The target is thioredoxin from Succinimonas.

Target sequence: MSEVIEIDDSVFDEKVFQNKKPVLVDFYAKWCGPCRMLAPVIAEVAGETQDMDFCSVDIEKAPALAAKFGIRNIPTLLLFNGNDLVARQTGALAKPQLKEFINQAL

Starting minibinder sequence: DPEVYEQLDEFVLYGLEAFAREQGLSPRERARLARLLLRVKREQPRAYRRFKNALKRASNDVVAYRRVNRRFMGRVYREVKAEQ

Computed backbone of the complex, before any changes:
């Protein structure tokens, strides 16, 4: 069963760039209201989706990673196929919109 | 200090932690700031509530959030230093 895995700078290359599956990465902060609304939606979709992996990054714990991808508005979703950034979306999404978003890498 | 943290709003505690990390506050300085924030909550409840609401309104923009937080937390923290 897929679950959302918290990652930081130390494992980002391994978990995202070297992953053989597409990866959704949720950049968030604990103080971010819309991020807290999005998290359960991502968890639900992750539980239904086996052909990609789901990760989250706390921007307070991984500031260099947030800077690398120019994260200002949160939540920010990045969709990767290996080193290829397939799509980027800011803001909370409802489940249908999230499913449409991740389909860009499937 | 657990009782202080239990009496402060969650969003204010997140702001305290963000400020402490940004400014490199020691555990002692963090504890002093937390006690002062609780004093502000008790003695200046309107100012405390306005700050909490401003943090919530800025909570989707990292730059705006840090600006609101730094302004308020910095003011409270300077009062701690002035009392020394």
């Amino acid at each position: 069963m897929s679950e959302v895995i918290e990652i930081d700078d130390s494992v980002f290359d391994e978990k995202v760039f070297q992953n053989k599956k597409p990866v959704l990465v949720d950049f968030y902060a604990k103080w971010c209201g819309p991020c807290r609304m999005l998290a359960p939606v991502i968890a639900e979709v992750a539980g239904e989706t086996q052909d990609m992996d789901f990760c989250s990054v706390d921007i307070e714990k991984a500031p260099a990673l947030a800077a690398k991808f120019g994260i200002r508005n949160i939540p920010t979703l990045l969709l990767f196929n290996g080193n290829d950034l397939v799509a980027r979306q800011t803001g909370a999404l409802a489940k249908p919109q999230l499913k449409e978003f991740i389909n860009q890498a499937l | 200090d657990p009782e202080v943290y239990e009496q402060l709003d969650e969003f204010v505690l997140y702001g305290l932690e963000a400020f402490a990390r940004e400014q490199g506050l020691s555990p002692r300085e963090r504890a002093r700031l937390a006690r002062l924030l609780l004093r502000v909550k008790r003695e200046q409840p309107r100012a405390y509530r306005r700050f909490k609401n401003a943090l919530k309104r800025a909570s989707n923009d990292v730059v705006a959030y840090r600006r609101v937080n730094r302004r308020f937390m910095g003011r409270v923290y300077r009062e701690v230093k002035a009392e020394q």

All structures and binding effects described here were predicted by computation rather than measured.

## Mutant 1

For the Phe11His variant, predicted affinity rose relative to the starting design. In the binder's helix 2, Phe11 had grazed target Trp31 and Arg36, whereas histidine grazed only Arg36. Binder Arg21 also lost its salt bridge to target Glu60, so the contacts did not explain the gain. The edit was carried forward.

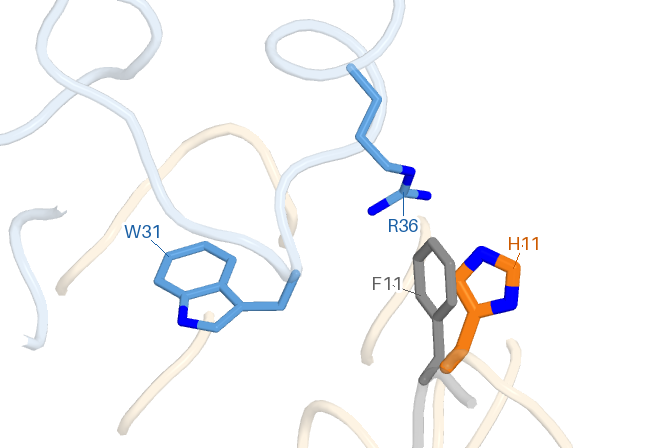
Phe11His, with the old side chain in gray, the new one in orange and target Trp31 and Arg36 in blue. The close-ups each come from a single predicted structure, whose polar contacts are dashed; the text counts only contacts that most of the models share.

## Mutant 2

The form with Glu10Trp, Val62Ile and Tyr65His was predicted to grip the target more tightly than the best design so far. Binder Glu10 by then had no steady partner, but tryptophan lay against target Trp31 and Arg36. In helix 5, Ile62 exchanged valine's contact with target Trp31 for Ile71, keeping Ile59, Arg72 and Ile74. His65, like the tyrosine, rested on target Trp31.

Added nonpolar contact may have outweighed the loss of binder Ser59's contact with target Trp31 and binder Arg66's salt bridge to target Glu60. No edit could be credited alone, and all three were kept.

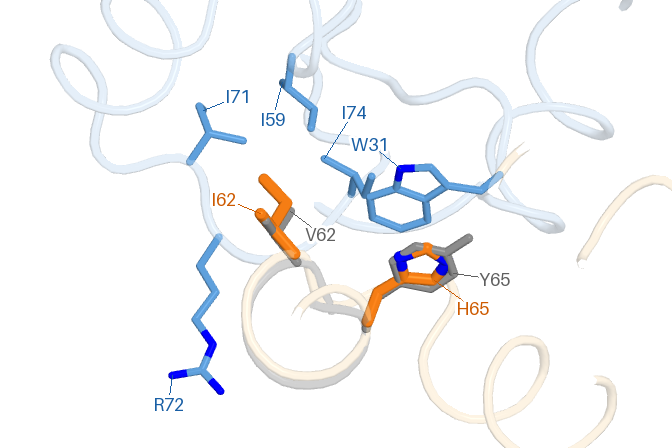
Val62Ile and Tyr65His beside target Trp31, Ile59, Ile71, Arg72 and Ile74.

## Mutant 3

Following Ser59His, Asp61Asn and His65Phe, the modelled complex was far less stable. Binder loop residues Ser59 and Asp61 had met target Cys32 and Arg72, respectively, and His65 had met target Trp31. The mutant could not be placed reliably, leaving its contacts unknown, although neutral asparagine could not have replaced aspartate's salt bridge. The edits were dropped.

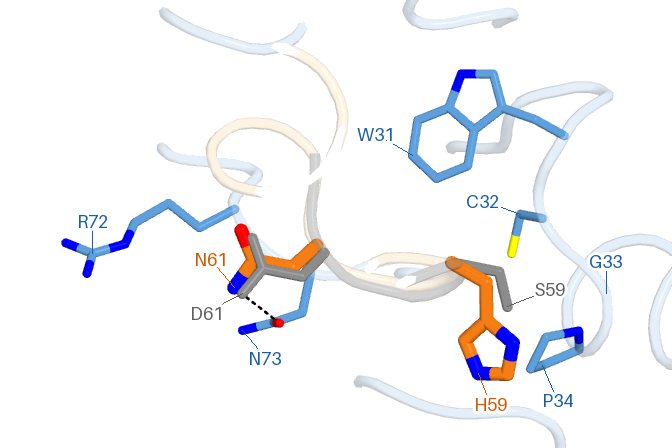
Ser59His and Asp61Asn near target Cys32, Pro34 and Arg72.

## Mutant 4

Arg21Tyr and Val63Thr left the binder binding less tightly, according to the prediction. Tyr21 in helix 2 reached target Lys61 as well as Glu60, and salt bridges formed from binder Glu17 and Arg66 to target Lys30 and Glu60. However, Thr63 lost valine's contact with target Arg72, and binder Asp61 let go of that arginine too. Those losses may have outweighed the gains, and neither edit was kept.

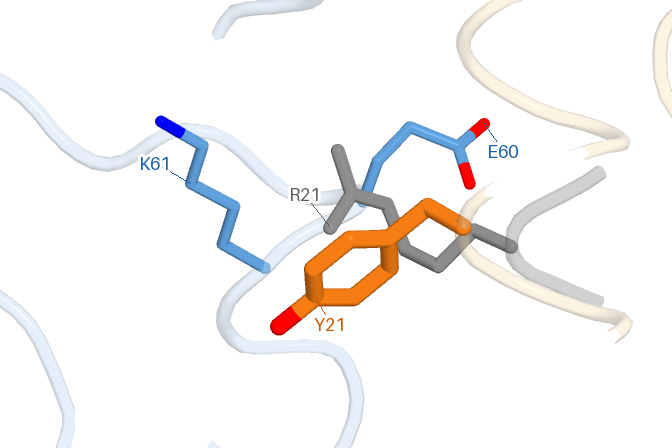
Arg21Tyr with target Glu60 and Lys61.

## Mutant 5

For the variant with Ala58Glu, Asn60Gln and Ile62Met, computed affinity fell sharply. Binder Ala58 had only brushed target Trp31, but Asn60 had hydrogen-bonded to the target backbone at Asn73 and Ile74, and Ile62 had sat among the target's isoleucines. No dependable bound structure emerged. Flexible methionine may have fitted that patch less well than branched isoleucine, though the effects could not be separated. The set was discarded.

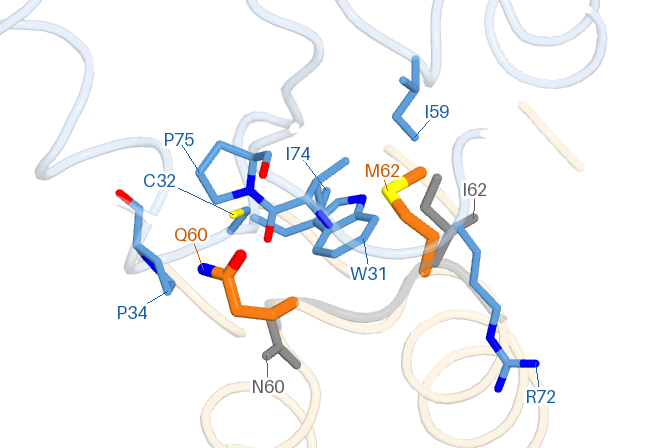
Ile62Met and Asn60Gln laid onto the earlier design's pose, near target Pro34, Ile59, Arg72 and Ile74.

## Mutant 6

The form with Trp10Glu and Val63Ala was predicted to grip far less tightly. Binder Glu10 made a salt bridge to target Arg36 but gave up tryptophan's packing against Trp31 and Arg36. Ala63 had no steady partner, and binder Asp61 again parted from target Arg72, as in mutant 4. The new charge pair was apparently poor compensation for a broad ring and the hold on Arg72. Both edits were rejected.

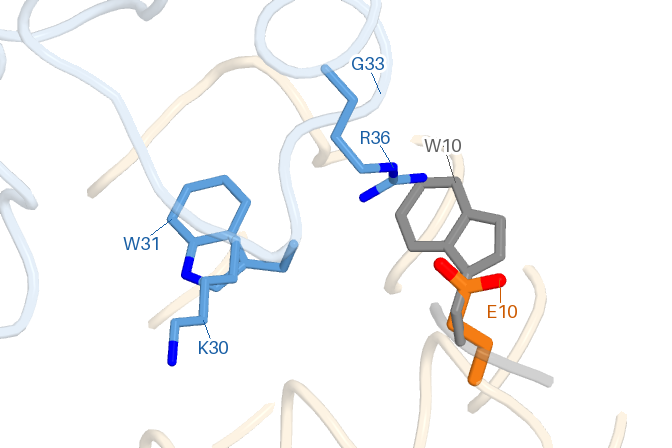
Trp10Glu facing target Lys30, Trp31, Gly33 and Arg36.

## Mutant 7

Following Arg21Asn, the modelled complex was about equally stable. Binder Arg21 had leaned on target Glu60, while the shorter asparagine made no lasting contact. Because the edit came alone, it suggested that this contact contributed little. The best design so far retained Arg21.

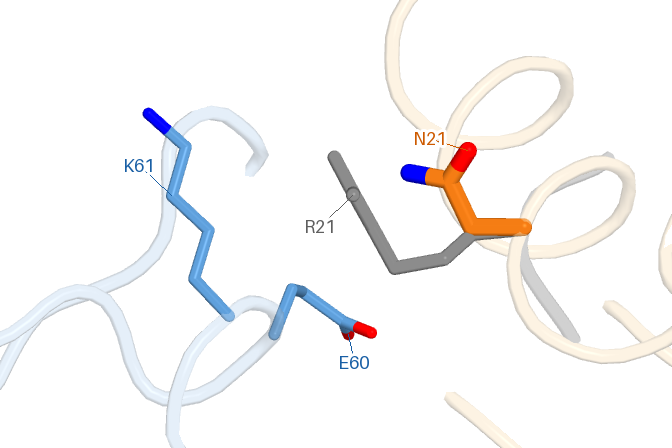
Arg21Asn near target Glu60 and Lys61.

## Mutant 8

Tyr14Trp, Ile62Tyr and His65Ala were expected to leave the binder binding far less tightly. Binder Tyr14 had covered target Lys30 and Trp31, with His65 also against Trp31, but the mutant's placement was too uncertain to read. Tyrosine may have been too bulky for Ile62's nonpolar site, and alanine offered no ring to replace histidine's. None of the edits was kept.

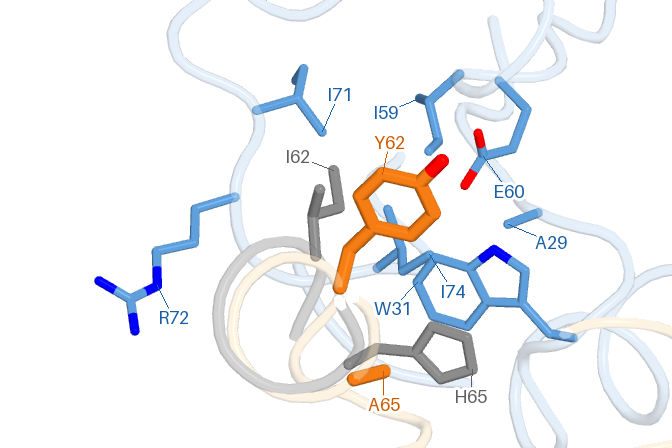
Ile62Tyr and His65Ala overlaid on the earlier design's pose, with target Trp31, Ile59, Ile71 and Ile74.

## Mutant 9

For the variant with Asp61Val and Ile62Asp, predicted affinity fell steeply. No trustworthy binding arrangement was found, but the old contacts suggested reasons. Valine removed the charge that had paired with target Arg72, while aspartate put a charge where the binder had met target Ile59, Ile71 and Ile74. Stripping water from a carboxylate without supplying a partner is generally costly. The pair was dropped.

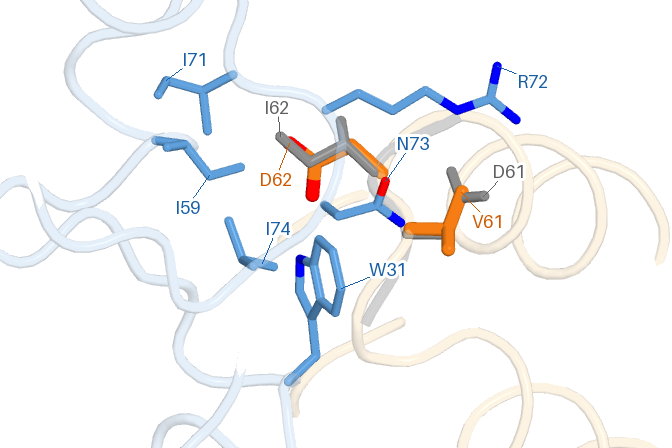
Ile62Asp and Asp61Val laid onto the earlier design's pose, beside target Ile59, Ile71, Arg72 and Ile74.

## Mutant 10

The form with Trp10Asn, Ala18Leu and Ile62Tyr had a far weaker predicted grip. Its position on the target was unresolved. Small, polar asparagine was unlikely to cover target Trp31 and Arg36 as Trp10 had, and tyrosine may again have crowded Ile62's site. Binder Ala18 had only skimmed target Trp31 and Glu60, and leucine's effect there was unclear. The best design so far stood.

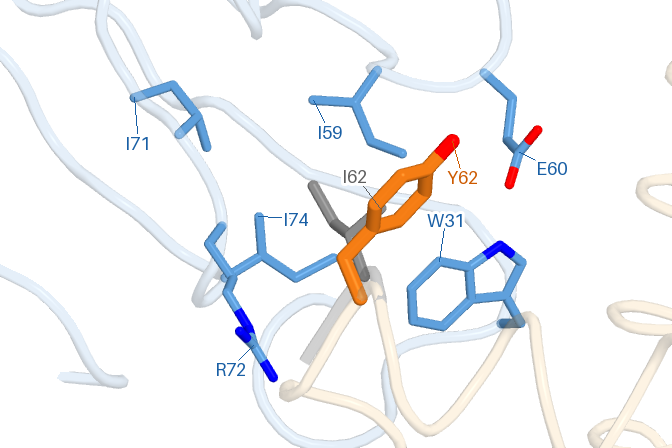
Ile62Tyr superimposed on the earlier design's pose, among target Trp31, Ile59, Ile71 and Ile74.

## Mutant 11

Following Tyr14Asp, Ser59Ile and Ile62Phe, the complex was computed to be far less stable. New contacts could not be assigned with confidence. Aspartate removed the binder ring that had lain against target Lys30 and Trp31, and isoleucine added bulk where serine had met target Cys32. Phenylalanine kept binder position 62 nonpolar, but its flat ring may have been a poor fit. These edits were set aside.

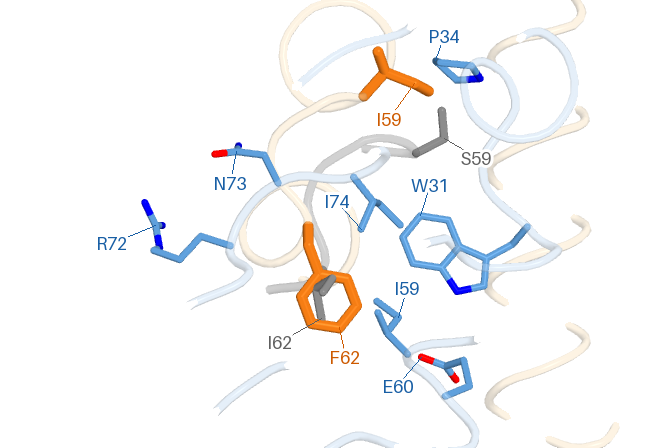
Ile62Phe and Ser59Ile with target Trp31, Pro34, Ile59 and Ile74.

## Mutant 12

Ser59Gln and Asn60Ser were predicted to leave the binder binding more tightly. Where binder Ser59 had touched target Cys32, the longer glutamine hydrogen-bonded to the backbone of Gly33 and rested against Pro34. Binder Ser60 lost asparagine's bond to target Asn73, but kept the backbone pairing with Ile74 and added a hydrogen bond to that residue's backbone. Binder Arg21 also reached target Lys61. A closer polar match to exposed target backbone plausibly helped, and both edits were carried forward.

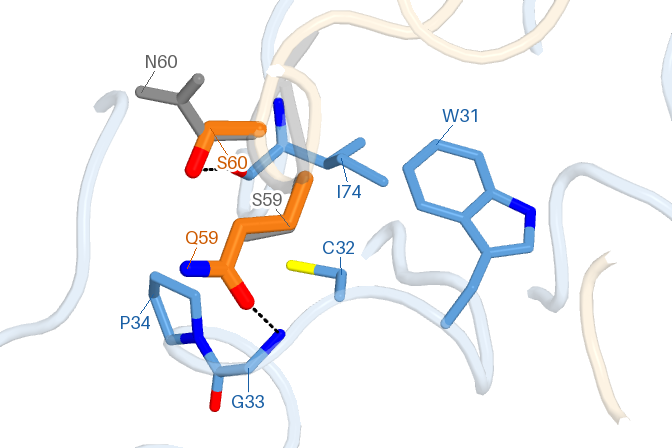
Ser59Gln and Asn60Ser alongside target Cys32, Gly33, Pro34 and Ile74.

## Mutant 13

For the variant with Ser60Asp, Ile62Lys and His65Leu, predicted affinity fell far below that of the best design so far. Binder Ser60's bonds to target Ile74 and His65's contact with target Trp31 could not be followed into the mutant, which lacked a credible bound structure. Lysine at 62, like aspartate earlier, probably suited the target's isoleucine patch poorly, though neither was tested alone. The edits were discarded.

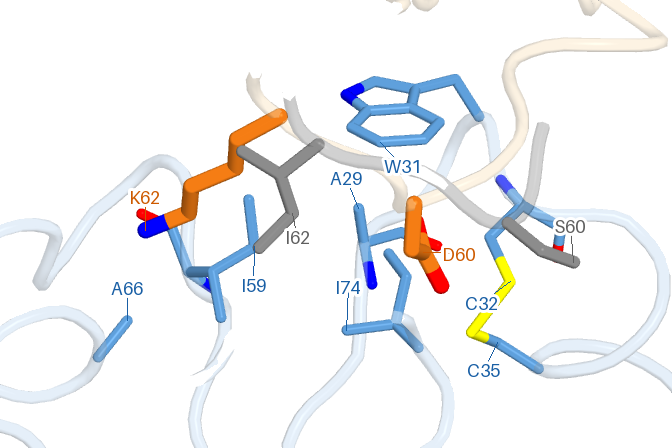
Ile62Lys and Ser60Asp laid onto the earlier design's pose, near target Trp31, Cys32, Ile59 and Ile74.

## Mutant 14

The form with Trp10Tyr, Gln59Glu and Asp61Ala was modelled as gripping less tightly. Binder Glu59 preserved glutamine's contacts with target Gly33 and Pro34, but the smaller ring of Tyr10 met target Arg36 without Trp31. Ala61 lost the salt bridge to target Arg72, and binder Val63 slipped off that residue too. Losses at either site could have explained the decline, and the edits were not kept.

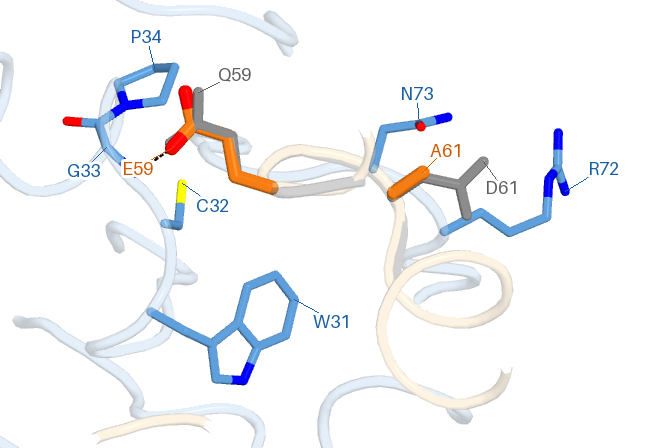
Gln59Glu and Asp61Ala with target Gly33, Pro34, Arg72 and Asn73.

## Mutant 15

Following Tyr14Ile, the predicted complex was much less stable. Isoleucine still touched target Lys30 and Trp31, and binder Glu17 gained a salt bridge to Lys30, but binder Ala18 and Arg21 lost contact with target Glu60 and Lys61, respectively. Touching the same neighbours was evidently not enough: tyrosine's broad ring may have fitted them better and helped seat helix 2. Tyr14 stayed.

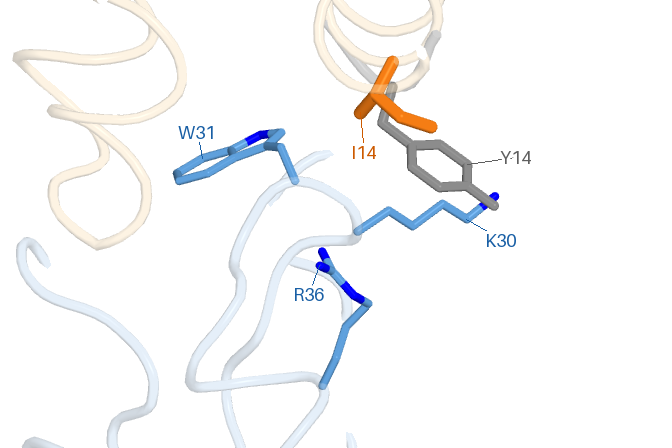
Tyr14Ile beside target Lys30, Trp31 and Arg36.

## Mutant 16

Tyr14Arg, Arg21Glu and Asp61Trp left the binder with far weaker computed binding. Arg14 kept target Trp31 and formed a salt bridge to Glu60, but lost Lys30. Glu21 and Trp61 did not maintain their predecessors' contacts with target Lys61 and Arg72, and binder Ala18 and Val63 also disengaged. As in mutant 6, a new salt bridge seemed unable to offset wider losses. All three edits were dropped.

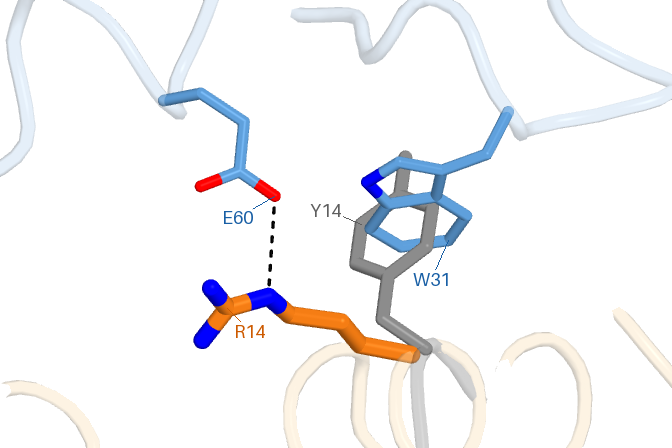
Tyr14Arg with target Trp31 and Glu60, the old binder laid onto the new pose.

## Mutant 17

For the variant with Tyr14Phe, Ala58Phe and Ser60Asn, expected affinity fell. Phe14 still lay against target Lys30 and Trp31, Phe58 in helix 4 merely brushed Trp31 as alanine had, and Asn60 retained the hydrogen bonding to target Ile74. Binder Asp61 lost its packing against target Arg72, but contacts at the edited sites did not explain the result. The best design so far was unchanged.

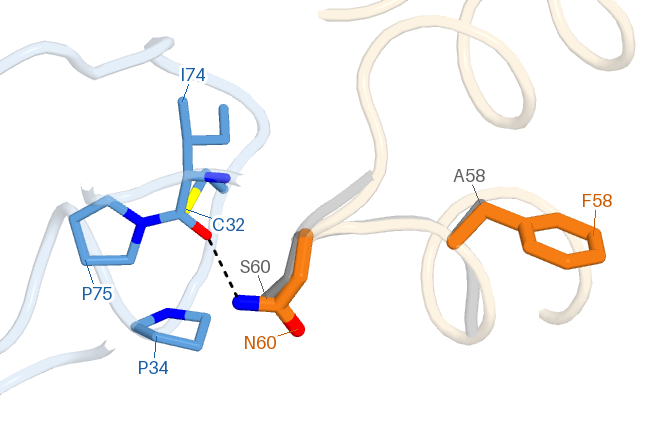
Ser60Asn and Ala58Phe near target Cys32, Pro34, Ile74 and Pro75.

## Mutant 18

The Ser60Gln form was predicted to grip about as tightly as the best design so far. Glutamine traded serine's additional hydrogen bond to target Ile74 for contact with Pro34, while binder Arg21 left target Lys61. The backbone pairing with Ile74 survived, perhaps explaining the tolerance, since such bonds need no particular side chain. Ser60 was retained.

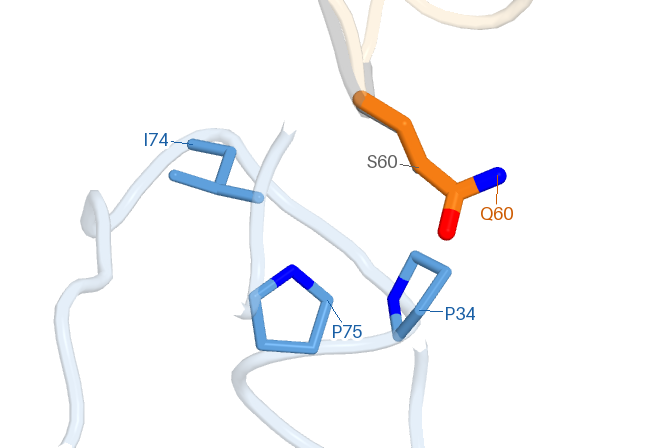
Ser60Gln beside target Pro34, Ile74 and Pro75.

## Mutant 19

Following Gly15Ser, Glu22Gln and Leu36Arg, the modelled complex was more stable. None of these binder positions had made steady contact before. In helix 2, Ser15 now grazed target Trp31, Gln22 hydrogen-bonded to target Glu60, and Arg21 settled against that glutamate too. The binder's new Arg36, in helix 3, had no steady target partner. Removing a negative charge near Glu60 may have helped, as may replacing a flexible helical glycine, but neither was isolated. All three edits were kept.

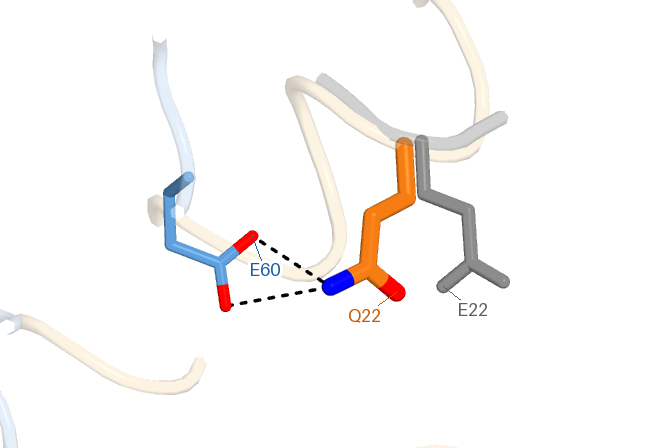
Glu22Gln with target Glu60.

## The resulting design

Mutant 19 was the best design overall, with far better predicted binding than the start. It carried Glu10Trp, Phe11His, Gly15Ser, Glu22Gln, Leu36Arg, Ser59Gln, Asn60Ser, Val62Ile and Tyr65His, and its interface was modelled with confidence.

Final sequence: DPEVYEQLDWHVLYSLEAFARQQGLSPRERARLARRLLRVKREQPRAYRRFKNALKRAQSDIVAHRRVNRRFMGRVYREVKAEQ

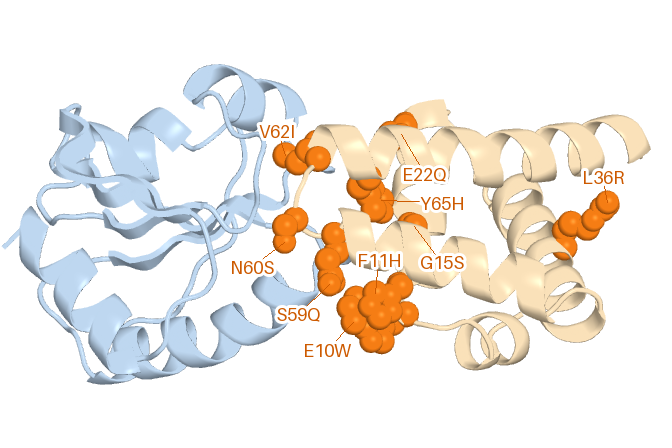
The final complex, with the target pale blue, the binder pale orange and side chains that differ from the start as orange spheres.

## What this target wants

The predictions favored rings around target Trp31, supplied by binder Trp10, Tyr14 and His65. The evidence was most direct for Tyr14, where isoleucine alone caused a large predicted loss.

Against target Ile59, Ile71 and Ile74, they favored a branched aliphatic residue at binder position 62, with isoleucine in the best design. Every mutant with methionine, an aromatic ring or a charge there fared far worse, although each carried other edits. Beside it, acidic Asp61 and nonpolar Val63 appeared to hold target Arg72 together, since all mutants altering either fared worse.

Among the polar contacts, the favored design paired binder Gln59 with target Gly33 and Pro34, the backbone of position 60 with target Ile74, and neutral Gln22 with target Glu60. Binder position 60 tolerated glutamine, and position 21 tolerated asparagine. Overall, the predictions argued against crowding or charging position 62, removing the rings at 10 and 14, or giving up the hold on target Arg72 for salt bridges elsewhere.